# Substitutions in a minibinder against an ACT domain-containing protein

Target, an ACT domain-containing protein from Ignisphaera aggregans (possibly one domain of it): MSSVSQIVREIVLSDPCTLQCILNDIVNYTKLSKKITPLVNELAGHSVNIDTVKMALIRFANKAMREFSLLRRDVAEVLAKSSIEIRTGISIITLKNLAFTKIASMIPGLTQRARFVAIMQSLLVTTLVLDNETADEIIAKLSKEDIVQLQKDYAAIVIVSPIEIMYTPGVLSYITNILALNNVNIVHIESCYTDTIIVVSREDLLKAFQVLSRYIDASKKLTQSRQAQEPQTIDLGYE

Starting binder, 76 residues: REEEEESPEEMFELFKELLKRYAKNPDDESLLYSAEEILEDFKRQVEENPSEEYKELLPKMEEMLREALKKRRRRR

The two are predicted to dock like this:
């Protein structure tokens, strides 16, 4: 039987948004306790007092601030140095892997001509992200049963980041989270080296660009503020 | 209730934002290339779905891009 403290820890660790709010010290623990107590009761198999849950949350918060502070990397520095490139007229073709063999010989020629190419293969399917025109050439060589899904006339946002993205936890989760919070659906996502490729609908393109740009700008201001506006006590990592 | 169409105003707004940001950060060539992509997409939409609004905005967009390219060349 898990203790209330262990149950509370598991609930909070399974919810990254709540954990982040706790780490930033912005939580109303009375409200959070009331919200999670029904789940605590279910997992404990008996009724637990809301004040007991609240105190367990506060104890967790104090330990978490010590435990997780050593895992931080400055996501803002990576985002501040990132740029956005837009490609329009993008199609996504998802094929059965056997169907890919029918068009594999075409790929070298198409990659020389295509305005955009991204290919990802899983165990069951191959997904091709291509400009509309190149996608039409491939579709013409396939039968209906070869194609698992076809999505035409989308847009791609390519986020080009410094090498540190490869070693900085949290950058991709930050990008996807701000898109989700603004109700932007990610139709397809992949990364290639330091590039993050996100496919969105045409209807979402303006909003996606505005949101990403706003957060990149905020990241630039935050990193400049720490370096340029430190009054008398400064620690910008130069020591 | 009807389907929400991408409007020429939204395409034009995105184009303006890209060029405005490029003007503030001209080392970021991706912004200029992205504005070119939007212009080409706009031209395709004009051919497929012509309207008076598309016809009015296209020459404007072309002139704005031309001016941005002139400034880029002089800066070099």
């Amino acid at each position: 039987m898990s203790s209330v403290s262990q149950i509370v820890r598991e609930i909070v660790l399974s919810d990254p948004c709540t954990l982040q709010c706790i780490l930033n010290d912005i939580v109303n623990y009375t409200k959070l306790s009331k919200k999670i107590t029904p789940l605590v009761n279910e997992l404990a198999g008996h009724s637990v007092n809301i004040d007991t849950v609240k105190m367990a949350l506060i104890r967790f918060a104090n330990k978490a601030m010590r435990e997780f502070s050593l895992l931080r990397r400055d996501v803002a520095e990576v985002l501040a140095k990132s740029s956005i490139e837009i490609r329009t007229g993008i199609s996504i073709i998802t094929l059965k892997n056997l169907a890919f063999t029918k068009i594999a010989s075409m790929i070298p020629g198409l990659t020389q001509r295509a305005r955009f190419v991204a290919i990802m293969q899983s165990l069951l399917v191959t997904t091709l992200v291509l400009d509309n025109e190149t996608a039409d050439e491939i579709i013409a060589k396939l039968s209906k049963e070869d194609i698992v899904q076809l999505q035409k006339d989308y847009a791609a946002i390519v986020i080009v980041s410094p090498i540190e993205i490869m070693y900085t936890p949290g950058v991709l989760s930050y990008i996807t989270n701000i898109l989700a919070l603004n109700n932007v659906n990610i139709v397809h996502i992949e990364s290639c080296y330091t590039d993050t490729i996100i496919v969105v609908s045409r209807e979402d393109l303006l909003k996606a660009f505005q949101v990403l740009s706003r957060y990149i700008d905020a990241s630039k201001k935050l990193t400049q503020s720490r370096q340029a506006q430190e009054p008398q006590t400064i620690d910008l990592g130069y020591e | 209730r009807e389907e929400e169409e991408e409007s020429p105003e939204e395409m034009f707004e995105l184009f303006k934002e890209l060029l405005k940001r490029y003007a503030k950060n001209p080392d970021d060539e991706s912004l200029l290339y992205s504005a070119e992509e939007i212009l080409e997409d706009f031209k395709r939409q004009v051919e497929e779905n012509p309207s008076e609004e598309y016809k009015e905005l296209l020459p404007k967009m072309e002139e704005m891009l031309r001016e941005a390219l002139k400034k880029r060349r002089r800066r070099r």

The target site has a helical side, including L205, L206, F209 and Q210, and a strand side, including S83 to T88 and V160, with R115 in a nearby loop. Binder helix 1 lies mainly against the helical side and helix 2 against the strand side.

All structures and binding outcomes here are computed predictions, not measurements. Each round alters the current lead, initially the starting binder, and substitutions carry forward only when they improve on it.

## Round 1: E17L

Binder E17, in helix 1, rests against target Q210 and hydrogen-bonds to it. The predicted call on E17L: better.

L17 gives up the hydrogen bond but touches both Q210 and target F209. Covering an aromatic ring with a nonpolar side chain is probably worth more than the polar contact. E17L enters the lead.

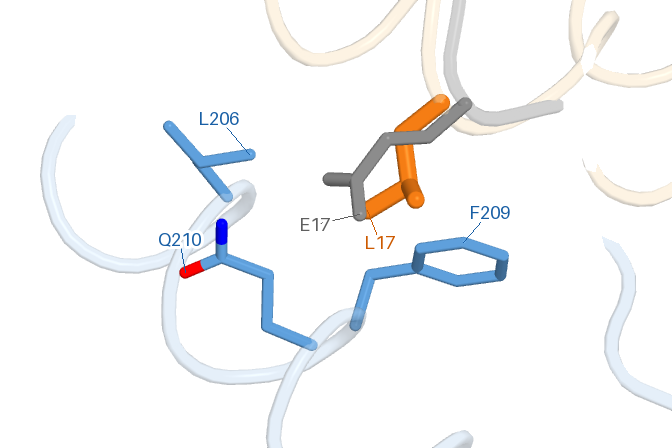
E17L near target L206, F209 and Q210, with the old side chain gray, the new one orange and target residues blue. Dashes in these pictures mark polar contacts in a single prediction; some don't hold up in repeat predictions, and the text doesn't count them.

## Round 2: Y33E

Binder Y33, in helix 2, has no lasting contact with the target. Computed against the current lead, Y33E is strongly negative for binding.

The variant cannot be placed on the target with confidence, so there are no reliable contacts to read. Repulsion from nearby target E85 is one possible cause. Y33 stays.

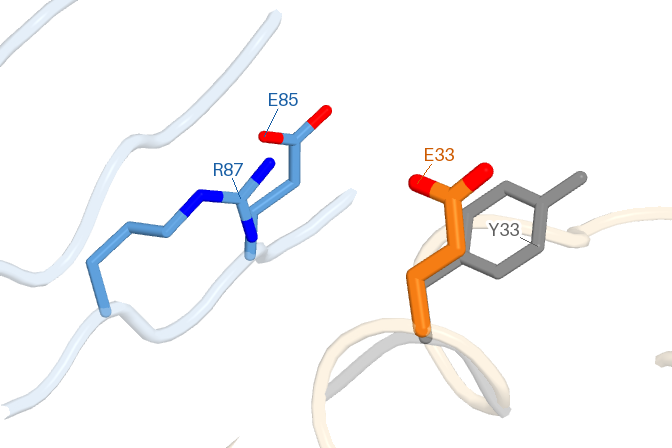
Y33E with target E85 and R87.

## Round 3: Q45R

Binder Q45, in helix 2, only grazes target R202. The predicted outcome of Q45R is no real change in binding.

R45 forms a salt bridge with target D153 but sits near the positive R202, while binder E4 comes close to target E203. Attraction and repulsion may cancel. The lead is unchanged.

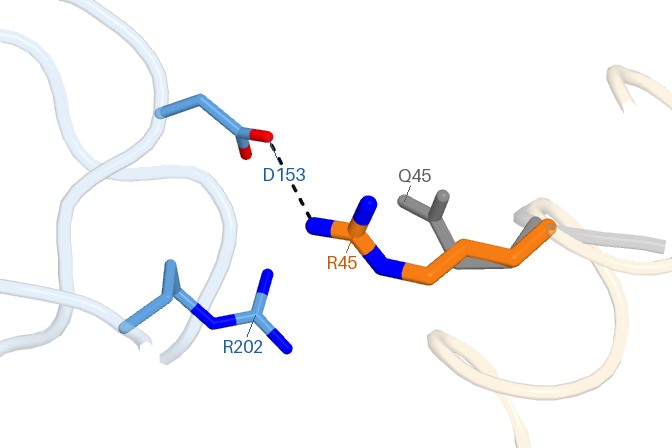
Q45R with target D153 and R202.

## Round 4: R21H+R44T

Binder R21, in helix 1, lies against target F209 and S213 and forms a salt bridge with D217. Binder R44, in helix 2, brushes target T88 and G89. What R21H+R44T does in the model is sharply reduce binding.

The binder adopts a different pose, with H21 hydrogen-bonding to target D25 and touching Y29, and T44 making no regular contact. Histidine lacks arginine's reach and dependable charge, which may cost the D217 pairing, but the two substitutions cannot be separated. Both are dropped.

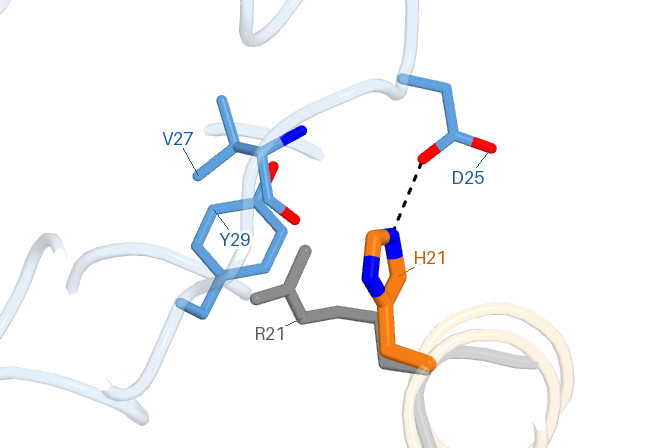
R21H with target D25, V27 and Y29, the old binder overlaid on the new pose.

## Round 5: E3K

Binder E3, in the N-terminal loop, does not engage the target. With E3K, the design likely ranks alongside the current lead as a binder.

K3 is equally detached, which probably explains why reversing the charge matters so little. E3 stays.

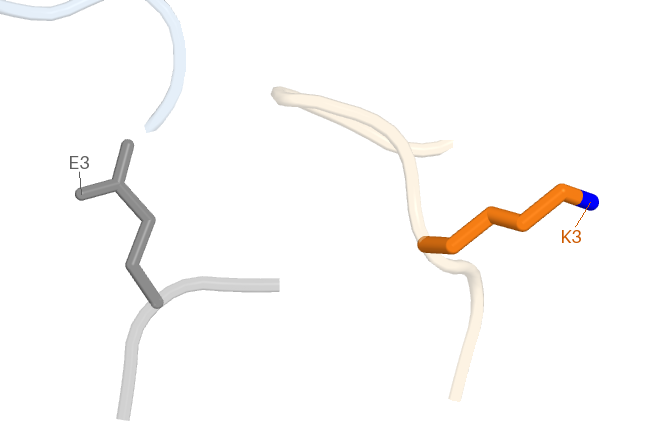
E3K, with the old binder overlaid on the new pose and no target residue close enough to draw.

## Round 6: E37N

Binder E37, in helix 2, leans on target R87, hydrogen-bonds to the backbone and side chain of T88, and forms a salt bridge with R115. The predicted call on E37N: worse.

N37 preserves the R87 and T88 contacts, but its neutral amide cannot form the salt bridge. The missing charge is the likely cost. E37 stays.

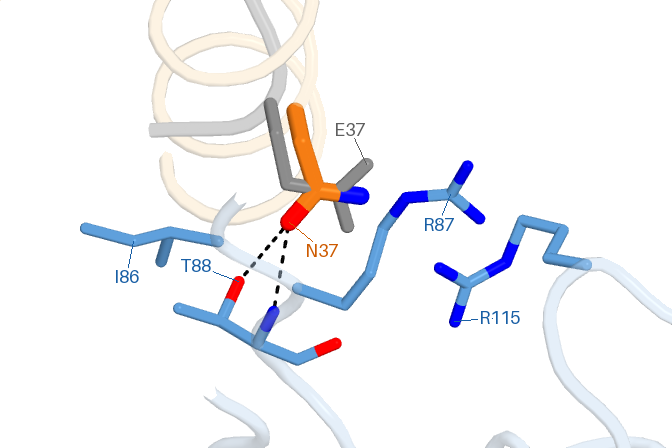
E37N with target I86, R87, T88 and R115.

## Round 7: E3D+L31I

Binder E3 is clear of the target, while L31, in helix 2, sits against target F209. Computed against the current lead, E3D+L31I is negative for binding.

Neither new residue holds a contact. Binder R21 also leaves F209 and E37 loses a hydrogen bond to T88, although binder N25 gains one to target K220. Isoleucine branches closer to the backbone and may not reach the ring. That makes L31I the likelier cause, but it is not tested alone. The pair is dropped.

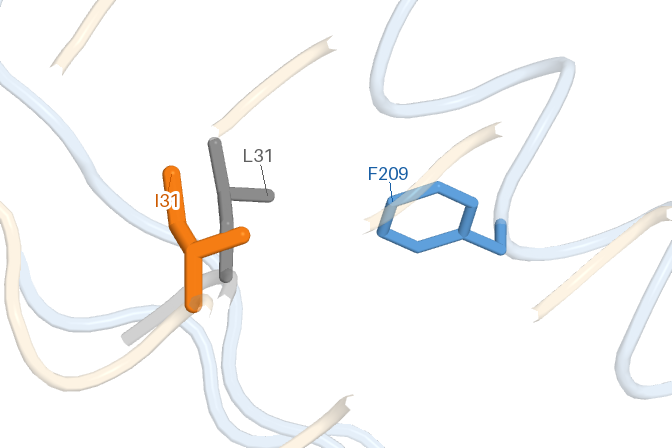
L31I with target F209.

## Round 8: S30H

Binder S30, in helix 2, touches target E85. The predicted outcome of S30H is a gain in binding.

H30 spreads across target S83, E85 and V160 and hydrogen-bonds to E85. Nearby, binder D28 gains a hydrogen bond to S83, and Y33 settles against E85. The imidazole ring appears to fill space that serine leaves open while suiting this partly polar surface. S30H joins the lead.

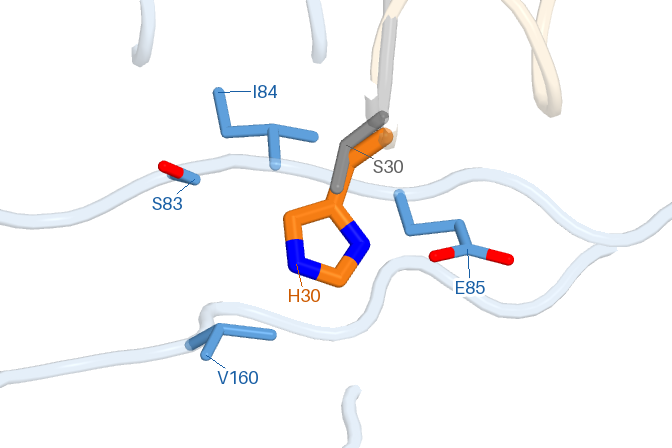
S30H with target S83, I84, E85 and V160.

## Round 9: E6Y

Binder E6, just before helix 1, lies against target R202 and forms a salt bridge with it. What E6Y does in the model is leave binding as it was.

Y6 still touches R202, and a ring against arginine may make up for the lost ion pair. Binder Y33 gains contact with target R87, while R21 slips off F209 and E37 packs less against T88. E6 stays.

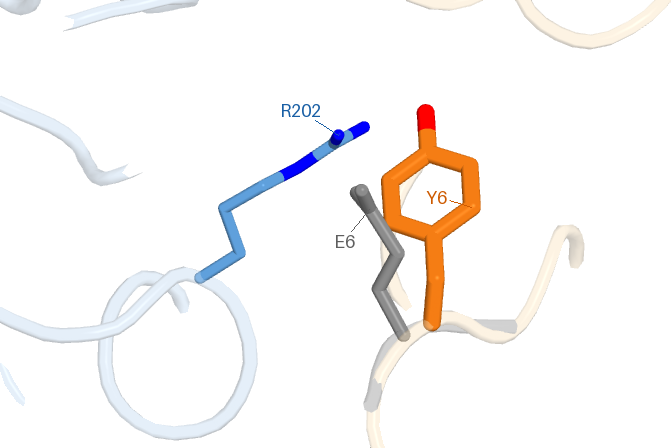
E6Y with target R202.

## Round 10: E10R+Y33R

Binder E10, in helix 1, touches target L206, and Y33 now rests on target E85. With E10R+Y33R, the design likely ranks above the current lead as a binder.

R10 keeps L206 and extends to target E203. R33 forms a salt bridge with E85, despite the like charge of target R87 nearby. Both arginines meet acidic residues, a plausible source of the gain, and this fits the poor prediction for Y33E. Their separate shares are unknown, and both join the lead.

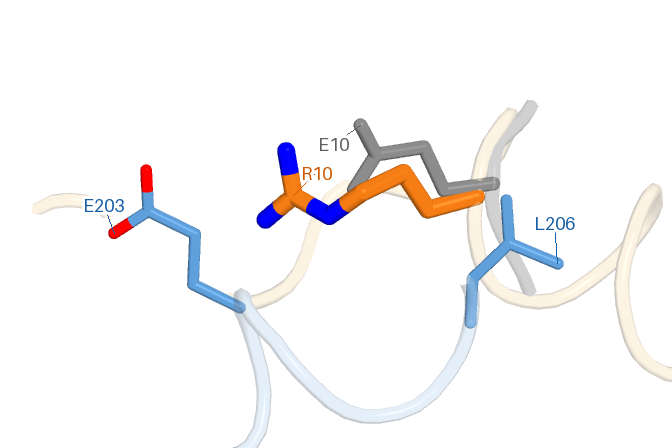
E10R with target E203 and L206.

## Round 11: L18I

Binder L18, in helix 1, contacts target I86 and F209. The predicted call on L18I: no difference.

I18 holds F209 but loses I86. Binder L14 and S34 also cover I86 in the lead, which may make this contact dispensable. L18 stays.

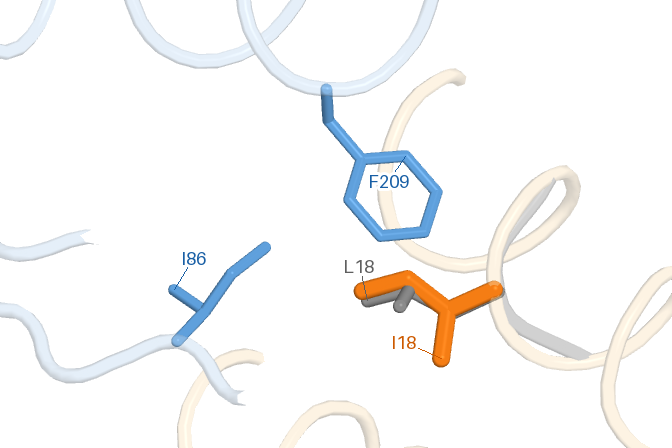
L18I with target I86 and F209.

## Round 12: V46A+E56R

Binder V46, in helix 2, and E56, in helix 3, both lie outside the interface. Computed against the current lead, V46A+E56R is flat for binding.

A46 and R56 also stay clear of the target, consistent with the result. Binder E6 stops packing against target R202 at no apparent cost. Neither substitution is kept.

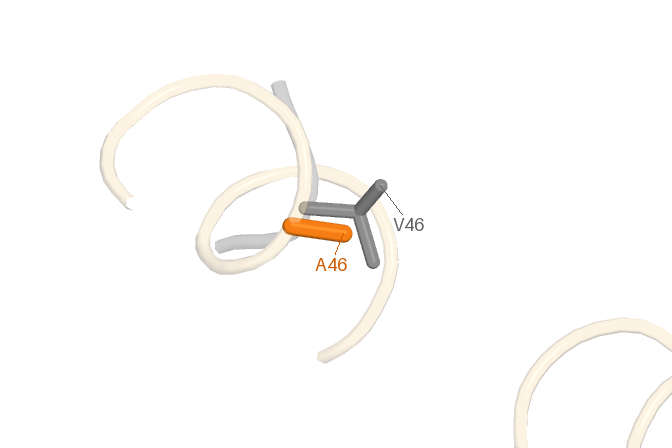
V46A, with no target residue close enough to draw.

## Round 13: D28S+E37K

Binder D28, in the loop before helix 2, hydrogen-bonds to target S83, and E37 engages target R87, T88 and R115. The predicted outcome of D28S+E37K is a large loss of binding.

The pose shifts. K37 merely skims T88, S28 hydrogen-bonds to target E85, and binder H30 loses its S83 contact and its hydrogen bond to E85. New contacts, including a salt bridge from binder K24 to target D217, do not compensate. Lysine beside R87 and R115 is probably repelled, in keeping with E37N, though D28S may contribute. Both are dropped.

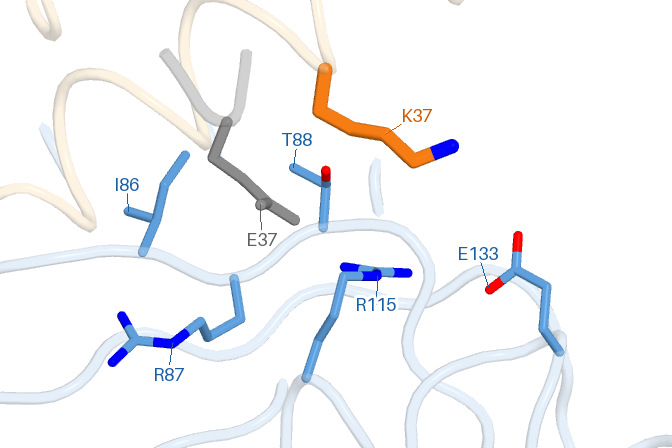
E37K with target I86, R87, T88, R115 and E133.

## Round 14: K16R

Binder K16, in helix 1, makes no sustained target contact. What K16R does in the model is leave binding unchanged.

R16 keeps the charge and likewise finds no partner. Binder R21 comes off target F209 without evident penalty. K16 stays.

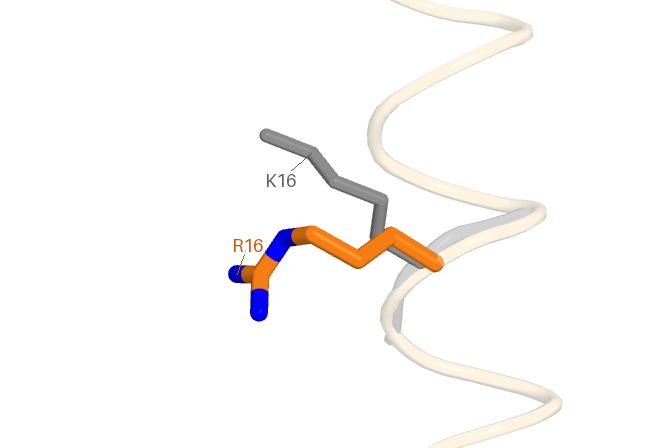
K16R, with no target residue close enough to draw.

## Round 15: L18I+K70A

Binder L18 touches target I86 and F209, while K70, in helix 3, is outside the interface. With L18I+K70A, the design likely ranks level with the current lead as a binder.

I18 again retains only F209, and A70 touches nothing on the target. Binder R21 gains a hydrogen bond to target S213, and E4 approaches the like-charged target E203. Since L18I alone is neutral, K70A appears neutral too. The lead is unchanged.

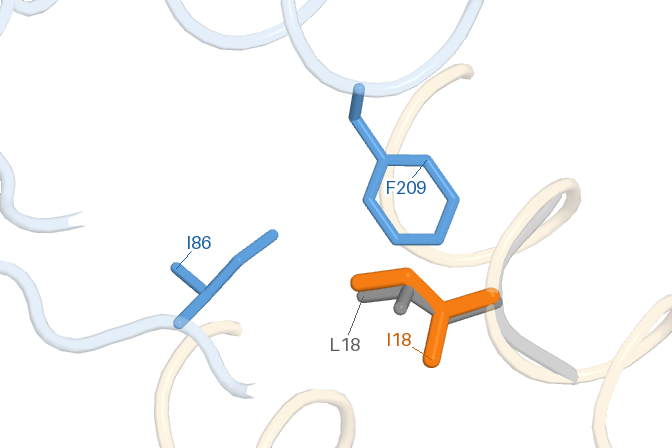
L18I with target I86 and F209.

## Round 16: E37D

Binder E37 touches target R87, hydrogen-bonds to T88 and pairs with R115. The predicted call on E37D: no difference.

The shorter D37 preserves all of these. Elsewhere, binder M11 gains target L205 and R44 pairs with target E133, while binder E6, E13 and L17 lose packing against R202, L206 and Q210, respectively. Compared with asparagine and lysine, aspartate suggests that charge matters more than length here. E37 stays.

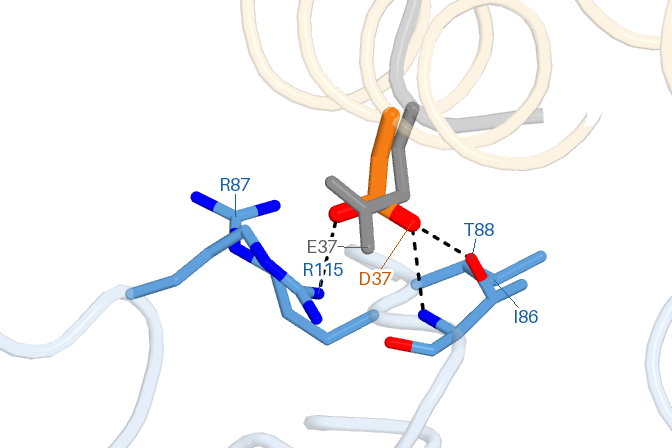
E37D with target I86, R87, T88 and R115.

## Round 17: L17Q+L31R

Binder L17 touches target F209 and Q210, and L31 also lies against F209. Computed against the current lead, L17Q+L31R is strongly negative for binding.

Q17 keeps only Q210, R31 has no stable contact, and binder R21 leaves target S213. Stripping nonpolar cover from F209 is the likely cause, although neither substitution is isolated. Both are dropped.

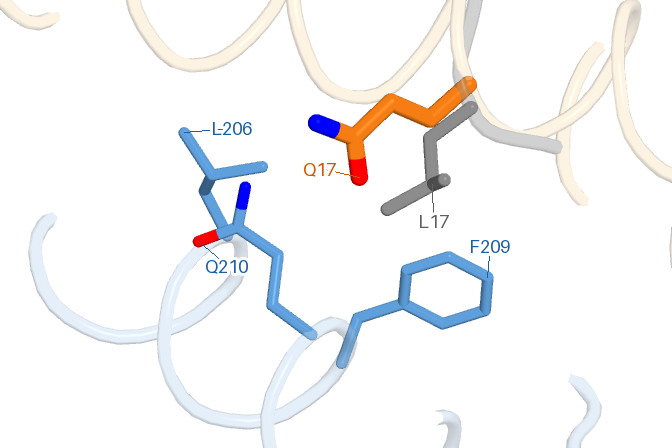
L17Q with target L206, F209 and Q210.

## What the target wants

The best design carries E10R+E17L+S30H+Y33R. It has a confidently modelled interface and is predicted to bind far better than the start.

Final binder: REEEEESPERMFELFKLLLKRYAKNPDDEHLLRSAEEILEDFKRQVEENPSEEYKELLPKMEEMLREALKKRRRRR

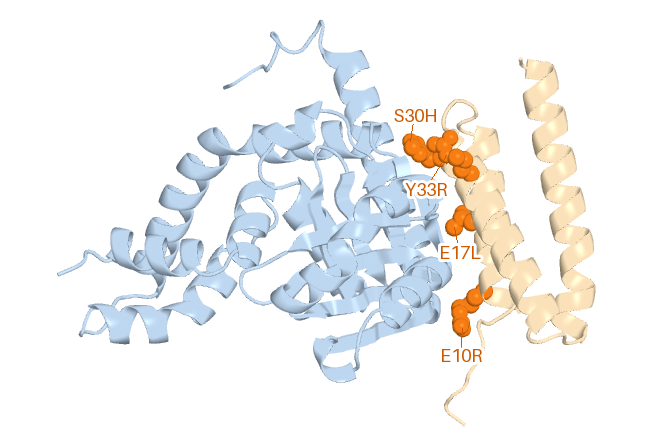
The final complex, with the target pale blue, the binder pale orange and side chains that differ from the start as orange spheres.

The predictions favor nonpolar cover around target F209, supplied by binder L14, L17, L18 and L31. L14 also reaches target I86, L205 and L206 but is never varied. Leucine beats glutamate at 17, and isoleucine is tolerated at 18. Both variants that replace L31 fare worse, each with a second substitution present.

Along the target strand, they favor histidine over serine at binder position 30, against S83, E85 and V160, and an acid at 37, either glutamate or aspartate, for T88 and R115. Arginines at binder positions 10 and 33 are favored as a pair, facing target E203 and E85. Binder R21, paired with target D217, looks worth keeping, though it is only changed together with R44.

The substitutions tried at binder positions 6 and 45, or away from the interface, offer no predicted gain. The predictions argue against an acid at 33, a neutral or positive residue at 37, and polar replacements for the leucines around target F209.